Tuning a nanobody against the Rus Holliday junction resolvase

The starting design was a 117-residue nanobody that sat along a helix of its target, the Rus Holliday junction resolvase from Caudoviricetes. Every statement about binding here is a prediction from a modelled interface, with structures and outcomes alike computed rather than measured.

Target sequence: MDCLCRVDEHDQLVYRLEFAQRPWTTNAERAGNRWERAELVKTWRSAFHVLAKSEKIPEMEWITVTVEPHQKGGRLQDVGACNPAVKAAVDGIVDAGVLPDDSSQYMKSLLFLPPQNDRNSLVLYIRGAKKERAR

Starting nanobody: EVQLVESGGGLVQPGGSLRLSCAASGGTSDNNLMGWFRQAPGKEREFVAAIIINIGFAAYADSVKGRFTISADNSKNTAYLQMNSLKPEDTAVYYCAKGRDYDAYDWGQGTLVTVSS

This is the structural model for those sequences.
Amino acid sequence: MDCLCRVDEHDQLVYRLEFAQRPWTTNAERAGNRWERAELVKTWRSAFHVLAKSEKIPEMEWITVTVEPHQKGGRLQDVGACNPAVKAAVDGIVDAGVLPDDSSQYMKSLLFLPPQNDRNSLVLYIRGAKKERAR
Amino acid sequence: EVQLVESGGGLVQPGGSLRLSCAASGGTSDNNLMGWFRQAPGKEREFVAAIIINIGFAAYADSVKGRFTISADNSKNTAYLQMNSLKPEDTAVYYCAKGRDYDAYDWGQGTLVTVSS
């Protein structure tokens, strides 16, 4: 029985992906129209697809993701408010071949840090174990 | 159906430069992702660089950072790869790629770049 819910950092690969755009929030998503949302999703999904390829992230058995949002100016978004942008970003990571899908079998956890007020950016820390090939 | 036409390959000495172009035409793809992969003899095709045309976001493989620059002309549906400080290890067939769906690409026929004395 697997009773472990934590990650062993000594057995993990760690990758840092950064997209220099402010992540949109649940409130902003509700205020926009559907084709504006579709365009945002497509852009962010493609950006993280490219970022994962550029970092040569291998196929992984599982991953965890730590979310570090950044914004320059304005009222700081609530913790977790940027989940729509993160969903698009994770879809891009899946598109790059890092995981077969983002189901709980492969995507073990998602941790949202508080936003920092310094620059417009989203940083994801991807942790996981490289998939071992037979032979 | 999207057609990709590459140009600009050739023979160049180490330290030289080349500029590759890839013009996309036809098809109804709304994906703004264009990029370059390369394949040397006996090796797998590897990522070189990509750009999201409508916002100008670009990313590079570590092996080419600082030497190669990808750019795009959004009005012409064309991506460019400026390759400077070329090394023999850059010798490959360079393939233009354009995103079709989220996890699929349309590919050009490739253009040969040879870097040798």
């Amino acid at each position: 029985m697997d009773c472990l819910c934590r990650v062993d950092e000594h057995d993990q690969l760690v990758y840092r992906l950064e997209f220099a755009q402010r992540p949109w929030t649940t409130n902003a998503e509700r205020a926009g129209n559907r084709w504006e949302r579709a365009e945002l999703v497509k852009t962010w999904r493609s950006a993280f697809h490219v970022l994962a390829k550029s970092e040569k992230i291998p196929e992984m058995e599982w991953i965890t993701v730590t979310v570090e949002p950044h914004q320059k100016g304005g009222r700081l978004q609530d913790v977790g408010a940027c989940n729509p942008a993160v969903k698009a970003a994770v879809d891009g990571i899946v598109d790059a071949g890092v995981l077969p899908d983002d189901s709980s079998q492969y995507m073990k956890s998602l941790l949202f840090l508080p936003p920092q007020n310094d620059r417009n950016s989203l940083v994801l820390y991807i942790r996981g174990a490289k998939k071992e090939r037979a032979r | 159906e999207v057609q990709l036409v590459e140009s600009g390959g050739g023979l160049v000495q180490p330290g030289g430069s080349l500029r590759l172009s890839c013009a996309a035409s036809g098809g109804t793809s709304d994906n703004n992702l264009m990029g370059w992969f390369r394949q040397a003899p006996g090796k797998e095709r590897e990522f070189v660089a990509a750009i999201i045309i409508n916002i100008g976001f670009a990313a590079y493989a570590d092996s080419v950072k600082g030497r190669f620059t990808i750019s795009a002309d959004n009005s012409k549906n064309t991506a460019y790869l400026q390759m400077n400080s070329l090394k023999p290890e850059d010798t490959a067939v360079y393939y233009c790629a354009k995103g079709r769906d989220y996890d699929a690409y349309d590919w050009g026929q490739g253009t040969l770049v040879t870097v040798s004395s």

Numbering is sequential along each chain and follows no antibody scheme. From the binder's CDR2, Ile55 and Phe57 lay against target Phe19, with Phe57 also reaching Ala47 and Leu51, while Ile52 covered target Ser46 and Ala47. Binder Leu33 and Ala50 met target Val50, and framework Phe47 rested on target Lys53 and Ser54. In CDR3, Tyr102 touched target Arg45, Asp103 touched target Asp95, and Tyr102 and Tyr105 both hydrogen-bonded to target His49. Asp30 in CDR1 made a backbone hydrogen bond with target Lys42.

1. With p.Ile55Met, the nanobody was predicted to bind far more loosely than the starting design. Isoleucine had rested against target Phe19, whereas the variant could not be placed with confidence. Methionine is also hydrophobic, so the shape or stiffness of the beta-branched isoleucine may have mattered.

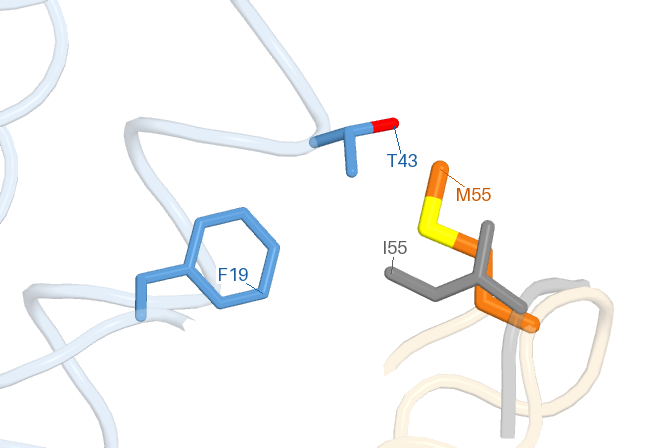
Here p.Ile55Met is overlaid on the earlier pose, with the old side chain gray, the new one orange, and target Phe19 and Thr43 blue. Dashes in these pictures mark polar contacts in a single prediction; a bond that most other predictions lack is treated as absent in the text.

2. Against the target, p.Asp30His + p.Leu33Ile + p.Ala59Trp made for a far worse predicted binder. Asp30 had bonded to target Lys42, Leu33 had touched Val50, and Ala59 in CDR2 had grazed Val50 and Ser54. No reliable pose emerged afterwards. Tryptophan may have been too bulky, but this round could not single out any substitution.

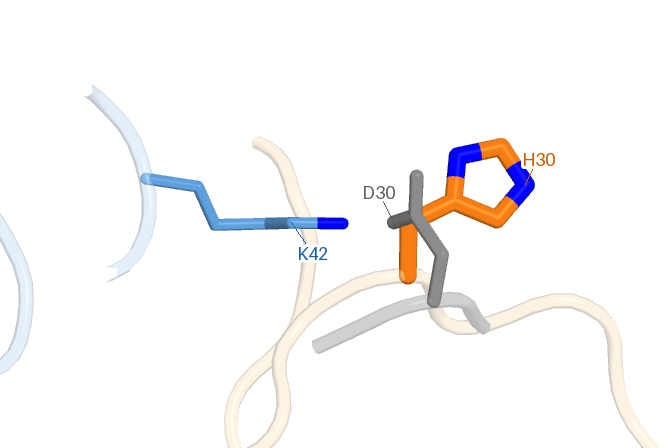
The p.Asp30His substitution is superimposed on the earlier pose beside target Lys42.

3. In the modelling, p.Asp103Ser appeared to boost binding. Both residues sat against target Asp95, so the likely benefit was replacing a negative charge next to another with a small, neutral, polar group. This became the best design so far.

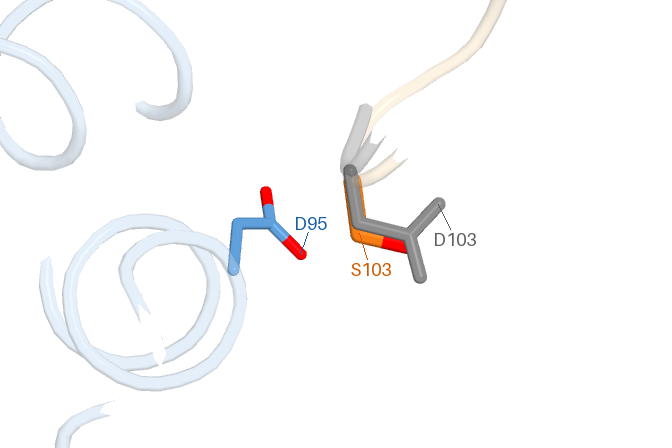
The p.Asp103Ser substitution is shown with target Asp95.

4. Introduced into that design, p.Ile55Phe + p.Tyr102Val + p.Tyr105Ala was a large setback for predicted binding. Ile55 had been touching target Phe19 and Thr43, Tyr102 had lain along Lys42 and Arg45, and both tyrosines had bonded to His49. The variant had no dependable placement, and with two loops altered the cause stayed unresolved.

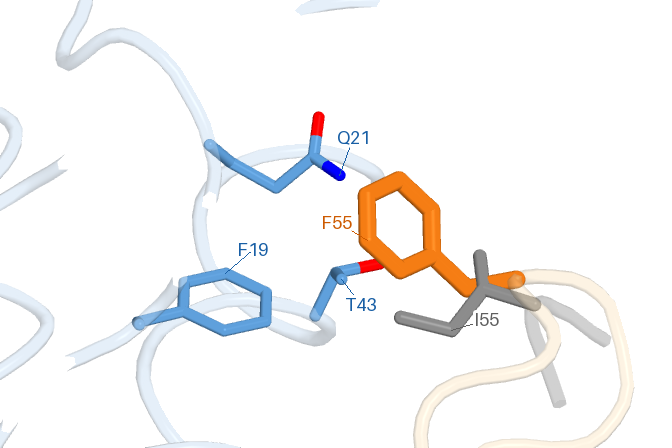
The p.Ile55Phe substitution appears with target Phe19, Gln21 and Thr43.

5. The prediction for p.Tyr105Asp was much weaker binding. Tyrosine had both leaned on target His49 and hydrogen-bonded to it, and without it the nanobody found no convincing position. Aspartate probably lacked the reach and ring surface to do both jobs.

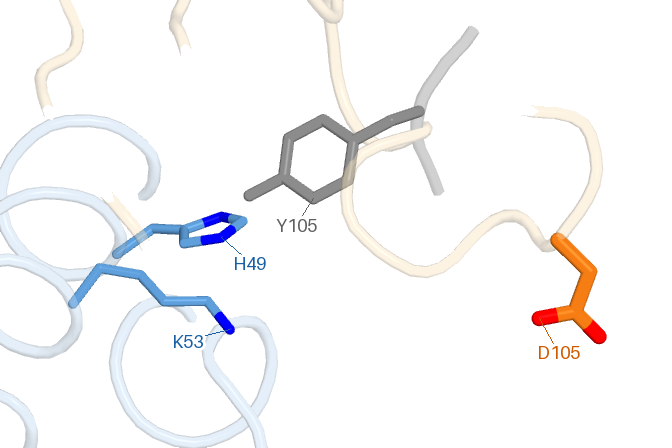
An overlay on the earlier pose shows p.Tyr105Asp near target His49 and Lys53.

6. With p.Phe57Tyr, the binder was expected to hold the target far more loosely. Phenylalanine had nestled among target Phe19, Ala47 and Leu51, while the variant's pose was uncertain. Tyrosine adds only a hydroxyl, which suggests that this hydrophobic patch tolerated a polar group poorly.

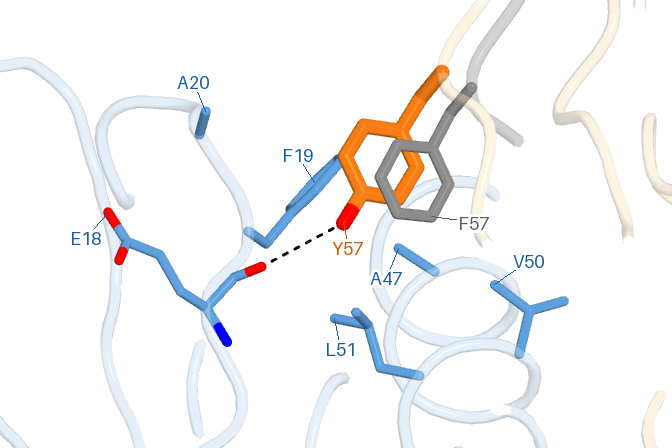
The p.Phe57Tyr substitution is drawn among target residues including Phe19, Ala47 and Leu51.

7. Against the target, p.Ile55Lys made for a much worse binder in the model. Isoleucine's contacts with target Phe19 and Thr43 gave way to an unreliable pose. Charge may have hurt, but neutral methionine had also fared badly, so losing a compact, branched side chain was the simpler inference.

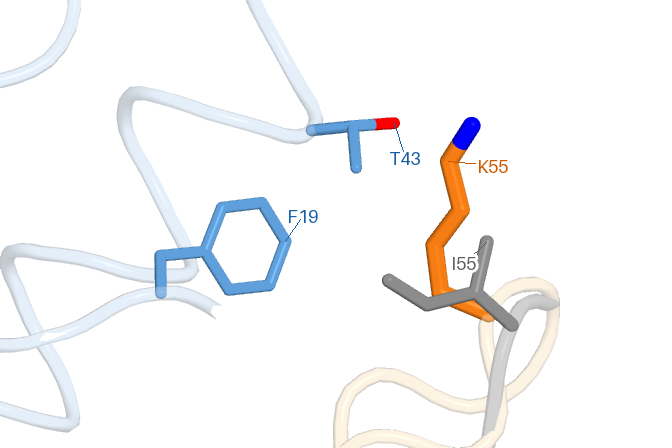
Laid onto the earlier pose, p.Ile55Lys is seen beside target Phe19 and Thr43.

8. As computed, p.Phe57Asp + p.Tyr102Ile + p.Tyr105Leu appeared to compromise binding severely. The original rings had covered the target's Phe19 patch, Arg45 and His49, respectively, and no trustworthy pose remained. An acid in a hydrophobic patch is usually costly, although its share of the loss could not be separated here.

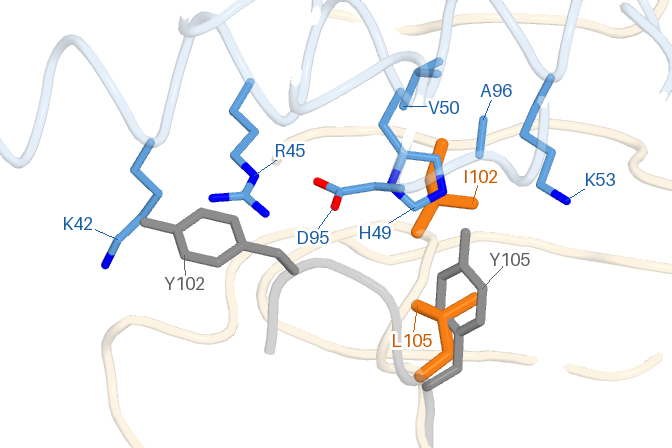
The pair p.Tyr102Ile + p.Tyr105Leu is overlaid on the earlier pose near target residues including Arg45, His49 and Asp95.

9. Introduced alone, p.Tyr102Phe was a roughly neutral change for predicted binding. Phenylalanine lost touch with target Lys42 but kept the Arg45 contact and the backbone hydrogen bond with His49, so the hydroxyl seemed dispensable. The round 3 design remained the best so far.

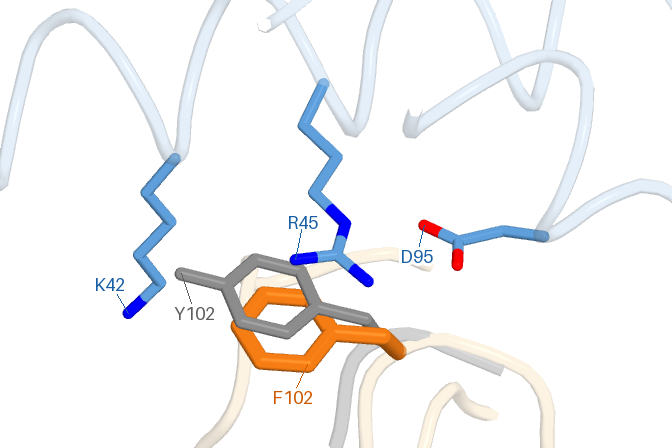
The p.Tyr102Phe substitution is shown with target Lys42, Arg45 and Asp95.

10. The prediction for p.Asp30Glu + p.Ile55Met + p.Ala59Pro was greatly weakened binding. Glu30 only grazed target Lys42, losing the backbone bond, while Met55 kept Phe19 and Thr43 and Pro59 made firmer contact with Val50. These contacts hardly explained so large a drop, though Met55 had already been harmful alone and proline can strain a backbone.

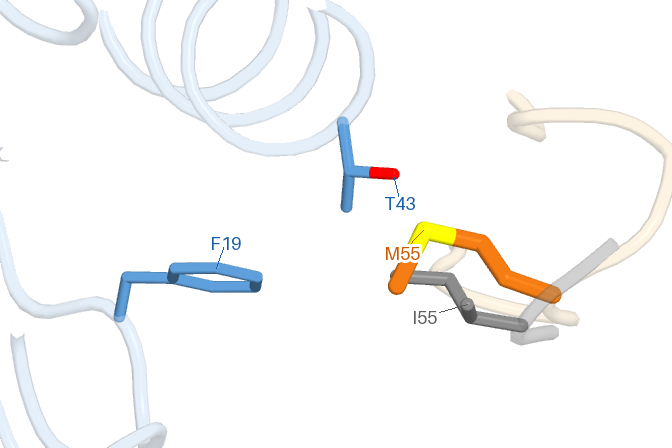
The p.Ile55Met substitution appears beside target Phe19 and Thr43.

11. With p.Asp30Met, the nanobody was predicted to bind about as well as the best design so far. The hydrogen bond with target Lys42 survived, as a backbone interaction can when the side chain changes. Elsewhere, binder Phe57 gained target Val50 and Tyr105 gained Lys53, while Ile55 lost Phe19. The substitution was not kept.

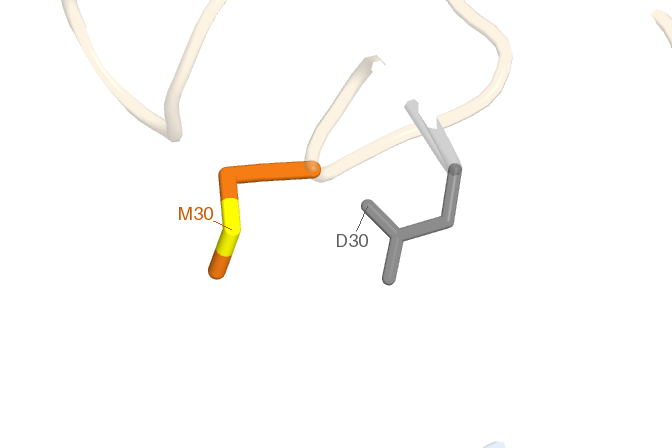
The p.Asp30Met site is shown with the old binder laid onto the new pose and no target residue close enough to draw.

12. Against the target, p.Leu33Ile made for a better predicted binder. Leucine had touched only target Val50, whereas isoleucine also reached Ser46 and His49, so branching nearer the backbone apparently suited this helix face. Binder Tyr105 gained target Lys53, although Asp30 lost its bond with Lys42 and Ile55 left Phe19 and Thr43. Ile33 was carried forward with Ser103. Its presence in round 2 showed how a losing combination can hide a useful substitution.

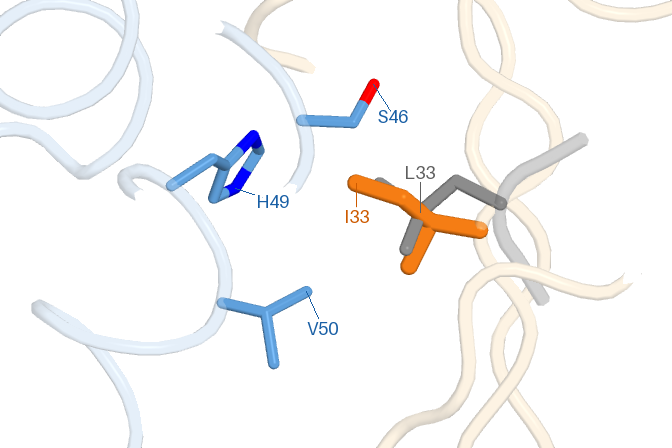
The p.Leu33Ile substitution is drawn against target Ser46, His49 and Val50.

13. Modelled on this new background, p.Tyr102Phe appeared to be neutral. The ring gave up target Asp95 but stayed on Arg45, and the backbone bond with His49 held. Again the hydroxyl seemed to add little, and the best design so far kept its tyrosine.

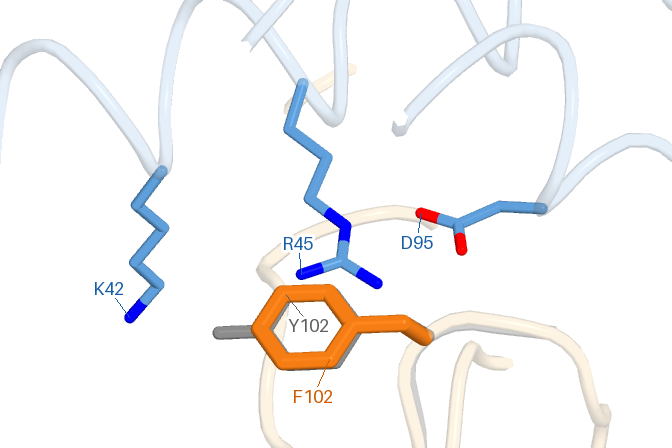
Target Lys42, Arg45 and Asp95 are drawn around p.Tyr102Phe.

14. Introduced into the same design, p.Ile52Val was an essentially neutral change for computed binding. The shorter valine held target Ser46 but lost Ala47, while binder Ile55 regained target Thr43, perhaps in compensation. It was not adopted in this round.

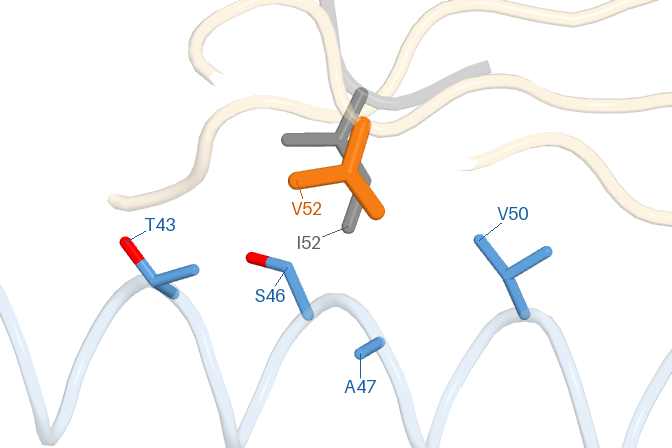
The p.Ile52Val substitution is shown with target Thr43, Ser46, Ala47 and Val50.

15. The prediction was that p.Asp30Ser left binding about unchanged. By now aspartate only brushed target Lys42, and serine did likewise. Together with the methionine result, this suggested that the side chain mattered little, and Asp30 stayed.

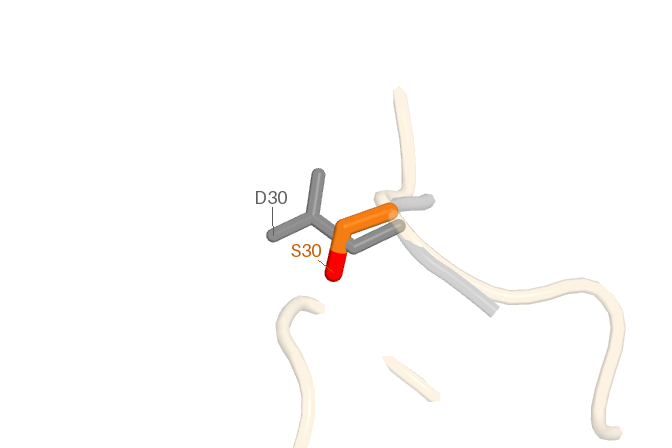
The p.Asp30Ser site appears with no target residue near enough to draw.

16. With p.Ile52Val + p.Ile53Thr + p.Tyr102Phe, the nanobody was predicted to bind more tightly. Val52 kept target Ser46 and Ala47, while Phe102 kept Arg45 but lost Asp95 and the backbone bond with His49. Binder position 53 had no steady target contact before or after, yet neighbouring Asn54 gained a hydrogen bond to target Thr43, and Ile55 returned to Phe19 and Thr43. Since the other two substitutions had been neutral alone, Thr53 may have helped reseat CDR2, but it was never tested by itself. All three were carried forward.

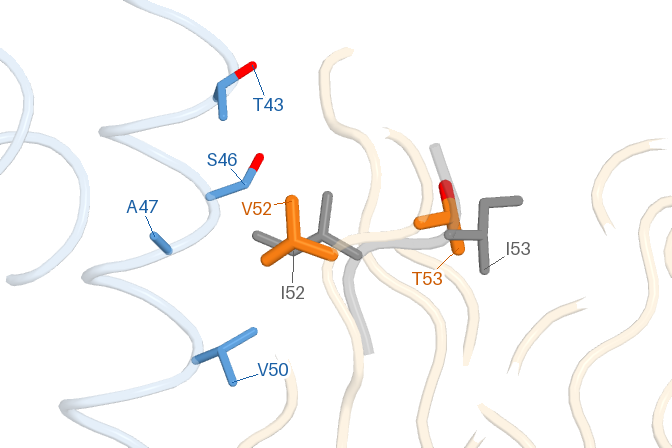
The pair p.Ile52Val + p.Ile53Thr is shown with target Thr43, Ser46, Ala47 and Val50.

17. Against the target, p.Ile33Val + p.Phe57Tyr + p.Phe102Tyr made for a far worse predicted binder. Val33 kept isoleucine's contacts, Tyr57 lost target Ala47, and Tyr102 traded Arg45 for a backbone hydrogen bond with Asp95. Binder Asp101 gained a salt bridge with target Arg45 but came close to the like-charged Asp95. Binder Glu46 lost its salt bridge with target Lys56, and Ser103 lost contact with Asp95. Round 6 made Tyr57 a plausible culprit, without clearing the others.

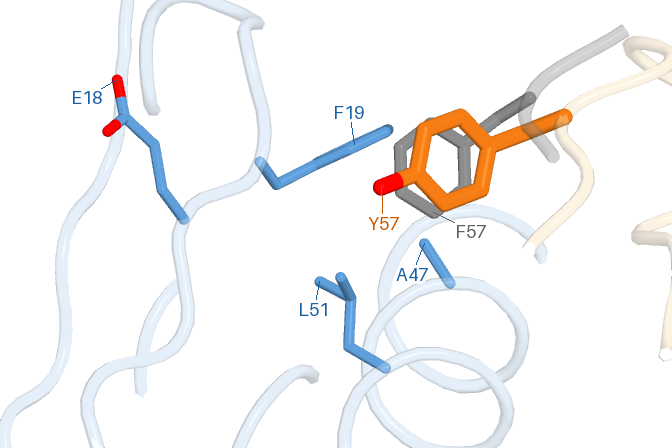
The p.Phe57Tyr substitution is shown with target Glu18, Phe19, Ala47 and Leu51.

The best design overall came from round 16 and carried p.Leu33Ile + p.Ile52Val + p.Ile53Thr + p.Tyr102Phe + p.Asp103Ser. It was predicted to bind far better than the starting design, with a confidently modelled interface.

Final nanobody: EVQLVESGGGLVQPGGSLRLSCAASGGTSDNNIMGWFRQAPGKEREFVAAIVTNIGFAAYADSVKGRFTISADNSKNTAYLQMNSLKPEDTAVYYCAKGRDFSAYDWGQGTLVTVSS

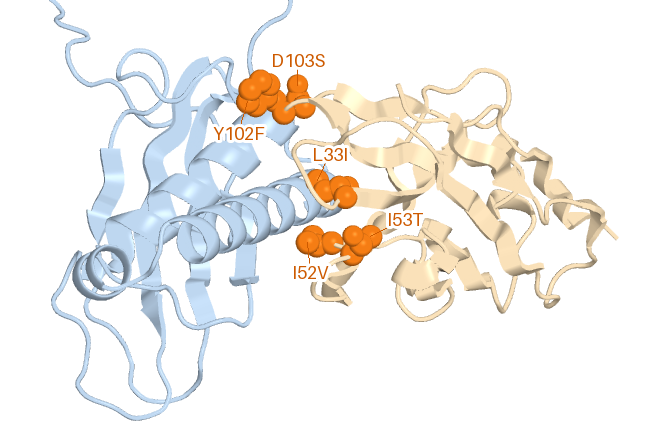
The whole final complex shows the target in pale blue and the binder in pale orange, with side chains that differ from the start as orange spheres.

For this target, the predictions favored compact hydrophobic side chains along the helix from Thr43 to Ser54. On the binder, that meant isoleucine at 33 against target Ser46, His49 and Val50, valine or isoleucine at 52, and Ile55 and Phe57 beside target Phe19. Binder Phe47, Ala50, Glu46 and Asn54 added packing and polar contacts but were never varied, and Thr53 was supported only in combination. In CDR3, the predictions favored tyrosine at 105 on target His49, either phenylalanine or tyrosine at 102 on target Arg45, and small, uncharged serine at 103 beside target Asp95. Binder position 30 was fairly permissive. The changes they argued against were long, flexible side chains at 55, added polarity at 57, aspartate in place of Tyr105, and negative charge next to target Asp95.